Designing a minibinder for a PITH domain-containing protein

The target, from a PITH domain-containing protein of Chytriomycetaceae: MLLKSGTHNATVSRPARKINPSKSTRQIECLNQSDDHTVASIFGTDAKQFLESDVDEQIILVIPFNQVVKLHSLIISGPKDKAPKSIKTYINRATTLSFEEGESIEPIEVIDLSAVYIAEGDLVSATVPLRFVKYQSVSSITLFVGQNLGREETTVINRLALFGSPVEVTKNLAELKKDEHQH

The starting binder, 66 residues long: MTKEELEDLLRRYKARLEAMEYFKKYDLKPIFAGGGDVKPPASDEEIEKVKKEIEILEELLKEAEQ

Predicted structure:
């Protein structure tokens, strides 16, 4: 095995010799998710699936990327009373944020979703530009949800999407400008 | 619907339109999506729908101020 067992092989130029295949997946983590409605439930094609918190309204969601990215915006949806009220963001944490740290550590941003939700069918949906200058080199993002809209006992998320670009795409844009001039 | 409710909804739709124009300007793509396939909310059709809602809300607000 190259560098570490079990999670991620070191990425080097592929040699000619055979390497035993391994699955190296940085996985999404979700703290305080219900066993019946986990973060995995919302990756399918069934729009009726949702993530729900377990013992209280708080959720910590850790999204690793397989490459360094720039983040521009997010979309989040949930039911009117149980959707997140706000989100604190953190980037590139070496250890998983604790709920105590979500209350005390200064985030990159505090996003007030309650001010931007619009009703879309049975759900509310927020489309949020991020403060782009703060998300130029992101290997992971942590979302801390401390409250929901209705002061309900649990929080529900039906949809979550992040929009941006790989950092290498930004370098490629500069190269594309060079290529365009070479036409 | 009260004047305050109309003003709040108008603000929300204007914020949505601004975000949609940002998506379109930069041709943003999803780099993570949960809850099924997520399309950027930036098609010309979707933007036009939001603009129509803003026009309706502005007319209703004008009537409420009389």
């Amino acid at each position: 095995m190259l560098l570490k067992s079990g999670t991620h092989n070191a990425t080097v130029s592929r040699p000619a010799r055979k390497i035993n295949p391994s699955k190296s997946t940085r996985q999404i983590e979700c703290l305080n998710q219900s066993d019946d409605h986990t973060v995995a439930s919302i990756f399918g094609t069934d729009a009726k699936q949702f993530l729900e918190s377990d013992v209280d309204e708080q959720i910590i969601l850790v999204i690793p990327f397989n490459q360094v990215v720039k983040l521009h915006s997010l979309i989040i949806s949930g039911p009117k009373d149980k959707a997140p009220k706000s989100i604190k963001t953190y980037i590139n944490r070496a250890t998983t944020l604790s709920f105590e740290e979500g209350e005390s550590i200064e985030p990159i941003e505090v996003i007030d979703l309650s001010a931007v939700y619009i009703a879309e069918g049975d759900l509310v949906s927020a489309t949020v530009p991020l403060r782009f200058v703060k998300y130029q080199s992101v290997s992971s993002i942590t979302l801390f949800v401390g409250q929901n809209l209705g002061r309900e006992e649990t929080t529900v998320i039906n949809r979550l999407a992040l929009f941006g670009s790989p950092v290498e795409v930004t370098k490629n844009l500069a190269e594309l400008k060079k290529d365009e001039h070479q036409h | 619907m009260t004047k305050e409710e109309l003003e709040d909804l108008l603000r929300r739709y204007k914020a949505r339109l601004e975000a949609m124009e940002y998506f379109k300007k930069y041709d943003l793509k999803p780099i993570f999506a949960g809850g099924g396939d997520v399309k950027p909310p930036a098609s010309d059709e979707e933007i036009e729908k939001v603009k129509k809602e803003i026009e309706i809300l502005e007319e209703l607000l004008k009537e409420a101020e009389q």

The site lies mostly on the target's strands. In the starting design, the binder's first helix runs past target I118, T127 and H72, while its first strand pairs with the backbone of target L160 and L162. Every structure and binding outcome here comes from prediction, and none has been measured. Each step alters the running best, initially the starting design, and is compared with it.

Step 1. Problem: Binder I31, in the first strand, packs against target F65, V69, L71, L162, F163 and G164. Does I31M compromise binding? Solution: No, predicted binding is intact, and the running best stays. Methionine trades target L162 and F163 packing for S165 and P166 but retains the backbone hydrogen bond to L162. One hydrophobic fit apparently substitutes for another.

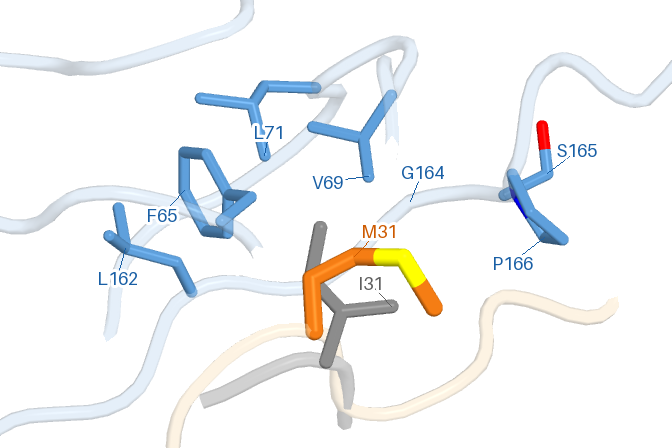
I31M, with the old side chain gray, the new one orange, and target residues including F65, V69 and P166 blue. In every panel, a dashed line is a polar contact in that particular model; the text counts only contacts that most of the models share.

Step 2. Problem: Binder A19, in the first helix, rests on target T127 and P129. What's the verdict on A19I? Solution: Neutral. Modelled binding is about the same, and the change is dropped. Isoleucine adds contact with target V128, while binder R16 loses its hydrogen bond to target T127, so gain and loss may cancel.

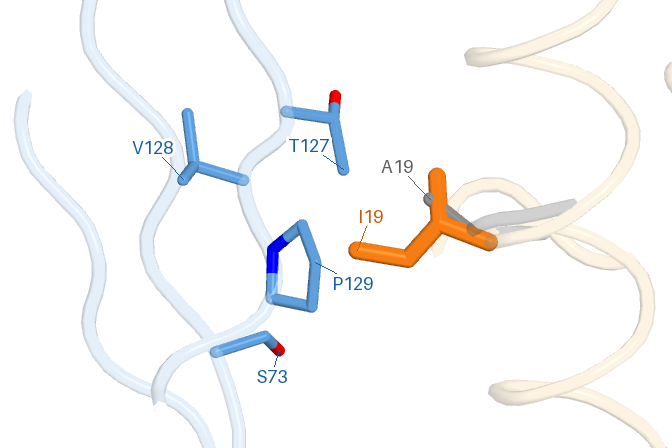
A19I beside target T127, V128 and P129.

Step 3. Problem: Binder R16, in the first helix, touches target I118 and T127, forms a salt bridge with E120, and hydrogen-bonds to T127 and the S125 backbone. Does R16H reduce the binder's hold? Solution: Yes, the predicted hold is reduced, so arginine stays. Histidine keeps only the contact with target I118, and binder R12 also loses contacts. Shorter and mostly uncharged, histidine probably cannot serve arginine's polar partners.

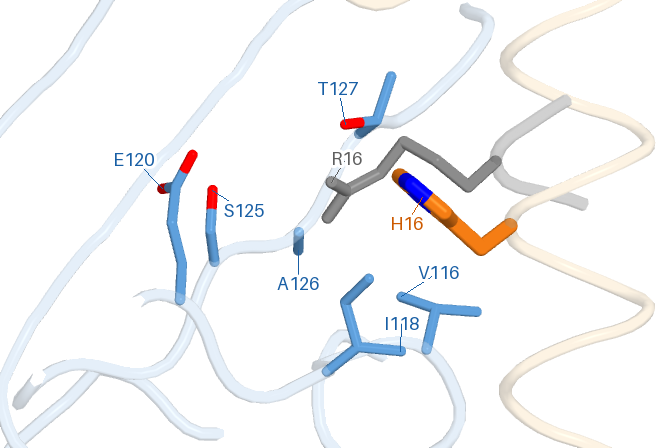
R16H with target I118, E120, S125 and T127.

Step 4. Problem: Binder K29, in the loop before the strand, shares a backbone hydrogen bond with target G164. Classify binding after K29N as increased, decreased or unchanged. Solution: Essentially unchanged in the model, so the running best stands. Asparagine makes the same bond, which presumably depends little on the side chain.

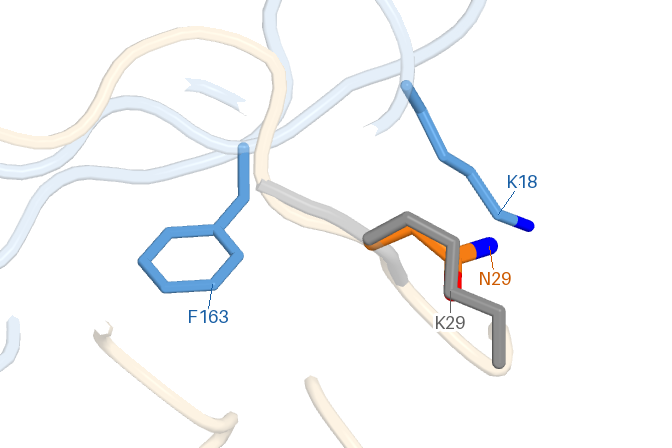
K29N with target K18 and F163.

Step 5. Problem: Binder G36, in the loop after the strand, bonds backbone to backbone with target G44. Say whether G36M compromises binding. Solution: It does not. Predicted binding is about level, and glycine remains. Methionine gives up the hydrogen bond and leans on target A47, which may compensate.

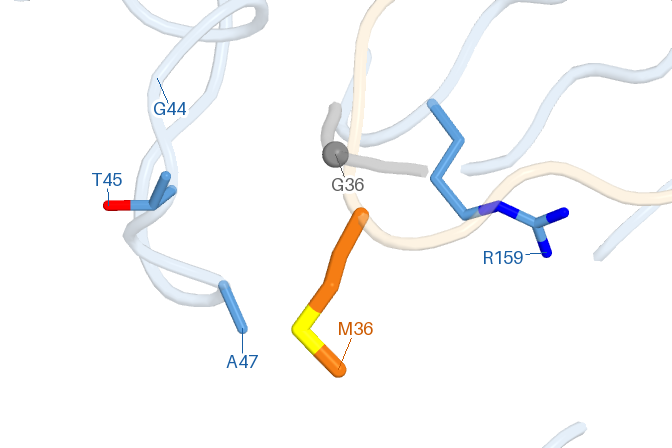
G36M near target G44, T45 and A47.

Step 6. Problem: Binder F23, in the first helix, lies against target S73, I75, T127 and F163. What's the verdict on F23M? Solution: Favourable: predicted binding improves, and this becomes the running best. Methionine touches only target S73 and F163. Binder P41 gains contact with target F163, while binder V38 leaves target A161. A flexible side chain may let its neighbours settle better, though the contacts do not clearly explain the gain.

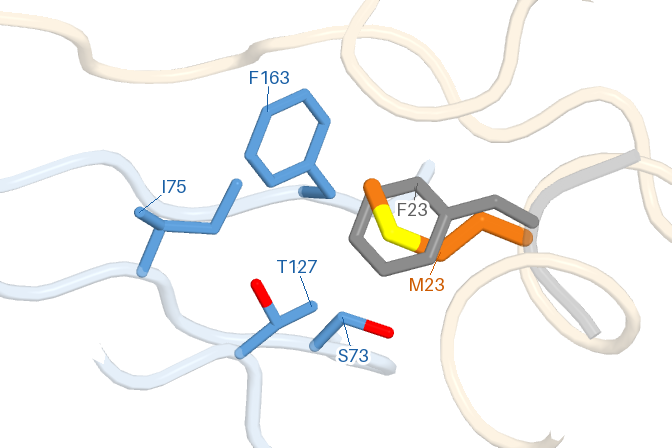
F23M among target S73, I75, T127 and F163.

Step 7. Problem: Binder R16 has its polar links to target E120, S125 and T127, and binder F32, in the strand, nestles among target I28, F43, I63, L160 and L162. Does R16S/F32I loosen the hold? Solution: Yes, the predicted hold is far weaker, and the pair is discarded. Serine touches only target I118, isoleucine loses target L160, and binder R12 loses hydrogen bonds to target S114 and A115. Lost polar bonds and thinner hydrophobic packing may both contribute, but their shares cannot be separated.

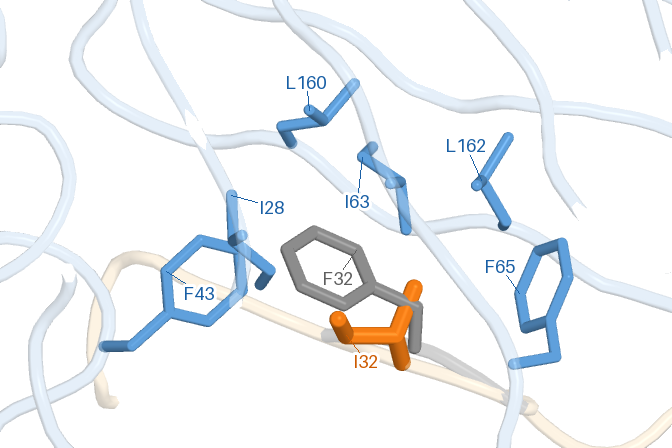
F32I among target I28, F43, I63, L160 and L162.

Step 8. Problem: Binder P30, just before the strand, touches target F163, and binder I31 sits against a patch including target F65, V69 and L71. Is binding increased, decreased or unchanged by P30L/I31V? Solution: Decreased, by prediction, and neither change is kept. Leucine still meets target F163, but valine no longer reaches V69 or L71. The shorter side chain, the loss of proline's rigidity, or both could be responsible.

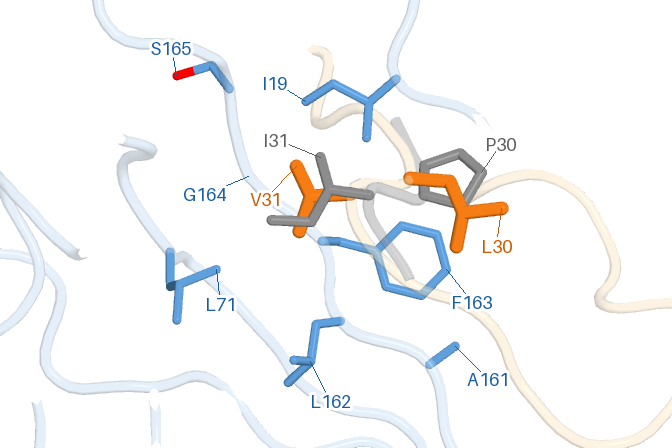
P30L/I31V with target L71, L162, F163 and G164.

Step 9. Problem: Binder Y13, in the first helix, contacts target I118, and binder L28, in the loop, contacts target H72 and F163. Does Y13L/L28F compromise binding? Solution: Yes, modelled binding is compromised, and the running best stays. Leucine retains target I118, while phenylalanine keeps H72 but leaves F163 for F132, G164 and S165. Binder Y22 loses its hydrogen bond to target H72. The bulky ring may rearrange this corner, although Y13L could also carry a cost.

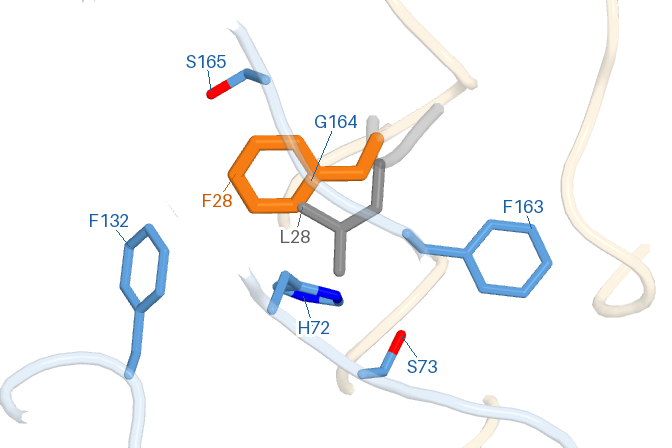
L28F near target H72, F132, F163 and S165.

Step 10. Problem: Binder P41, in a loop, rests on target I75 and F163. What's the verdict on P41D? Solution: Neutral. Computed binding hardly moves, and proline stays. Aspartate makes no lasting contact with the target, which suggests that this packing contributes little.

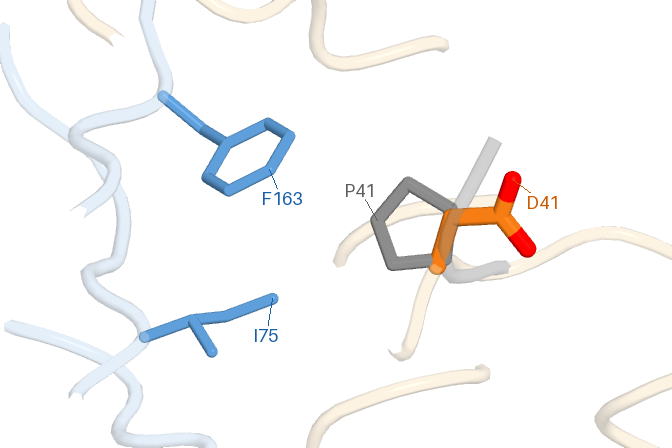
P41D with target I75 and F163.

Step 11. Problem: Binder R12, in the first helix, hydrogen-bonds to the backbone of target S114, A115 and Y117 and lies along A115 and I118. Does R12K reduce how well the binder holds on? Solution: Yes, the expected hold is reduced, so arginine is retained. Lysine merely touches target A115. Positive charge alone seems insufficient, probably because arginine's broad guanidinium group can bond to several backbone carbonyls at once.

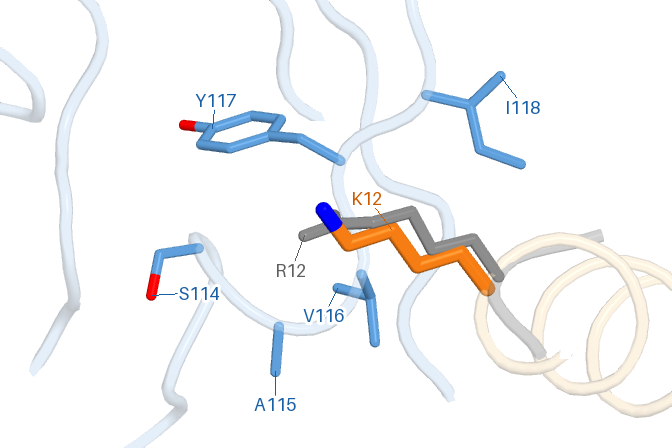
R12K beside target S114, A115, Y117 and I118.

Step 12. Problem: Binder R16 still links the helix to target I118, E120, S125 and T127. Classify binding after R16K as increased, decreased or unchanged. Solution: Decreased in the prediction, and the change is set aside. Lysine preserves the target I118 contact and the E120 salt bridge but loses S125 and T127. Histidine and serine lose these partners too, suggesting that arginine's hydrogen bonds and packing matter beyond its charge.

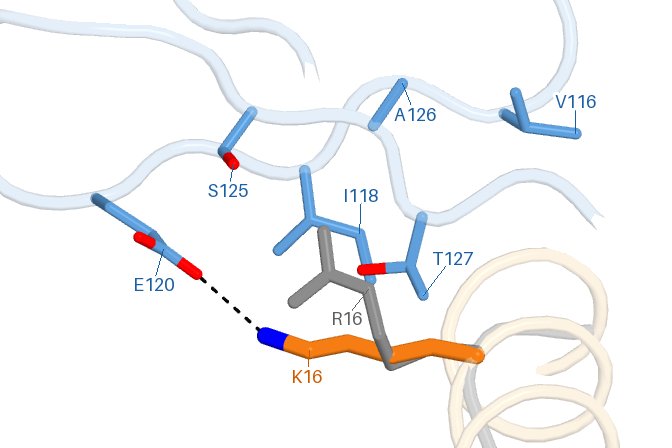
R16K with target I118, E120, S125 and T127.

Step 13. Problem: In the binder's loop, L28 meets target H72 and F163, and binder K29 bonds to the backbone of target G164. Say whether L28M/K29N compromises binding. Solution: It doesn't; it strengthens predicted binding, and both changes join F23M in the running best. Both new residues only graze target F163, with asparagine also brushing G164. Binder Y22 exchanges its hydrogen bond to target H72 for one to the L130 backbone and gains contact with P129, while binder Y26 settles on target H72. The benefit may therefore come through neighbours. K29N alone is neutral in step 4, hinting at a role for L28M, but that change is never tried singly.

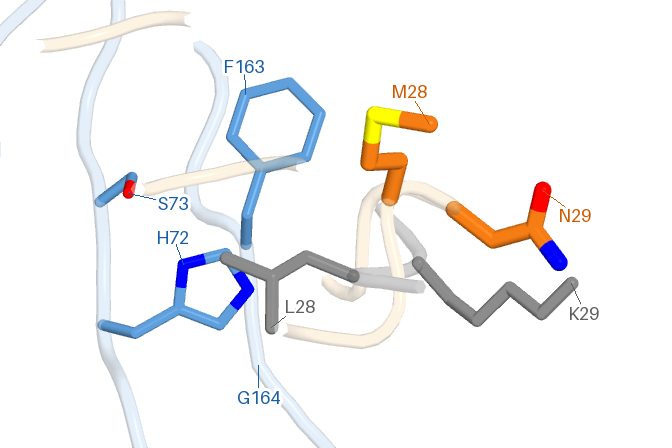
L28M/K29N near target H72, S73, F163 and G164.

Step 14. Problem: The backbone of binder D27 now hydrogen-bonds to target H72, while binder K39 has no stable partner on the target. Both sit in loops. What's the verdict on D27K/K39R? Solution: Unfavourable, with weaker predicted binding, so the pair is dropped. Lysine loses the bond to target H72, and arginine only skims F163. Binder M28, N29 and I31 gain contacts nearby, so contacts explain the result poorly. Altered loop shape or charge may matter, and neither change can be singled out.

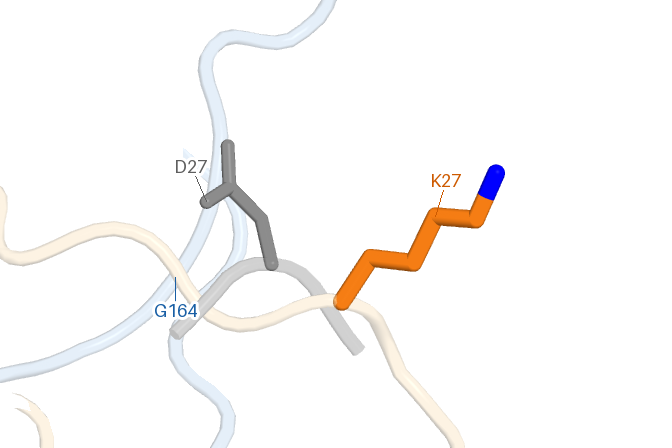
D27K with target G164.

Step 15. Problem: Binder D37, in the loop after the strand, makes only glancing contact with target R159. Does D37E weaken the hold? Solution: No, the modelled hold is essentially unaffected, and the running best stands. Glutamate finds no regular partner, consistent with a position at the fringe of the interface.

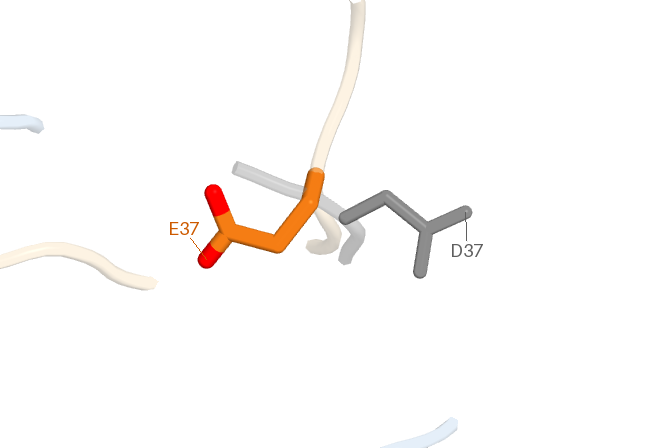
D37E, with no target residue near enough to be drawn.

The overall best design comes from step 13 and carries F23M/L28M/K29N. It is predicted to bind far better than the starting design, and its interface is modelled with confidence.

Its sequence: MTKEELEDLLRRYKARLEAMEYMKKYDMNPIFAGGGDVKPPASDEEIEKVKKEIEILEELLKEAEQ

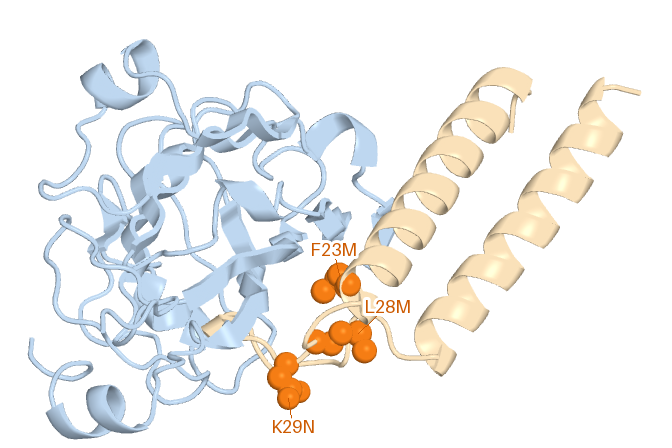
The whole final complex, with the target pale blue, the binder pale orange, and the side chains changed by F23M/L28M/K29N as orange spheres.

For this target, the predictions favour arginine at binder positions 12 and 16. The first bonds to the backbone of target S114 and Y117, and the second engages target E120, S125 and T127. Even lysine falls short at either position.

They also favour a binder strand paired with target L160 and L162, carrying sizeable hydrophobic side chains: isoleucine or methionine at 31, and phenylalanine at 32. Between these regions, near target H72 and F163, the preferred binder has methionine at 23 and the combination of methionine at 28 and asparagine at 29, with its Y22 and Y26 lying against the target. Binder positions 19, 36, 37 and 41 tolerate the changes tried without gaining from them.

The clearest thing to avoid is replacing either arginine. The predictions also caution against smaller side chains at binder 31 or 32, an aromatic ring at 28 and charge reversal at 27, though each of those is tested only alongside another change.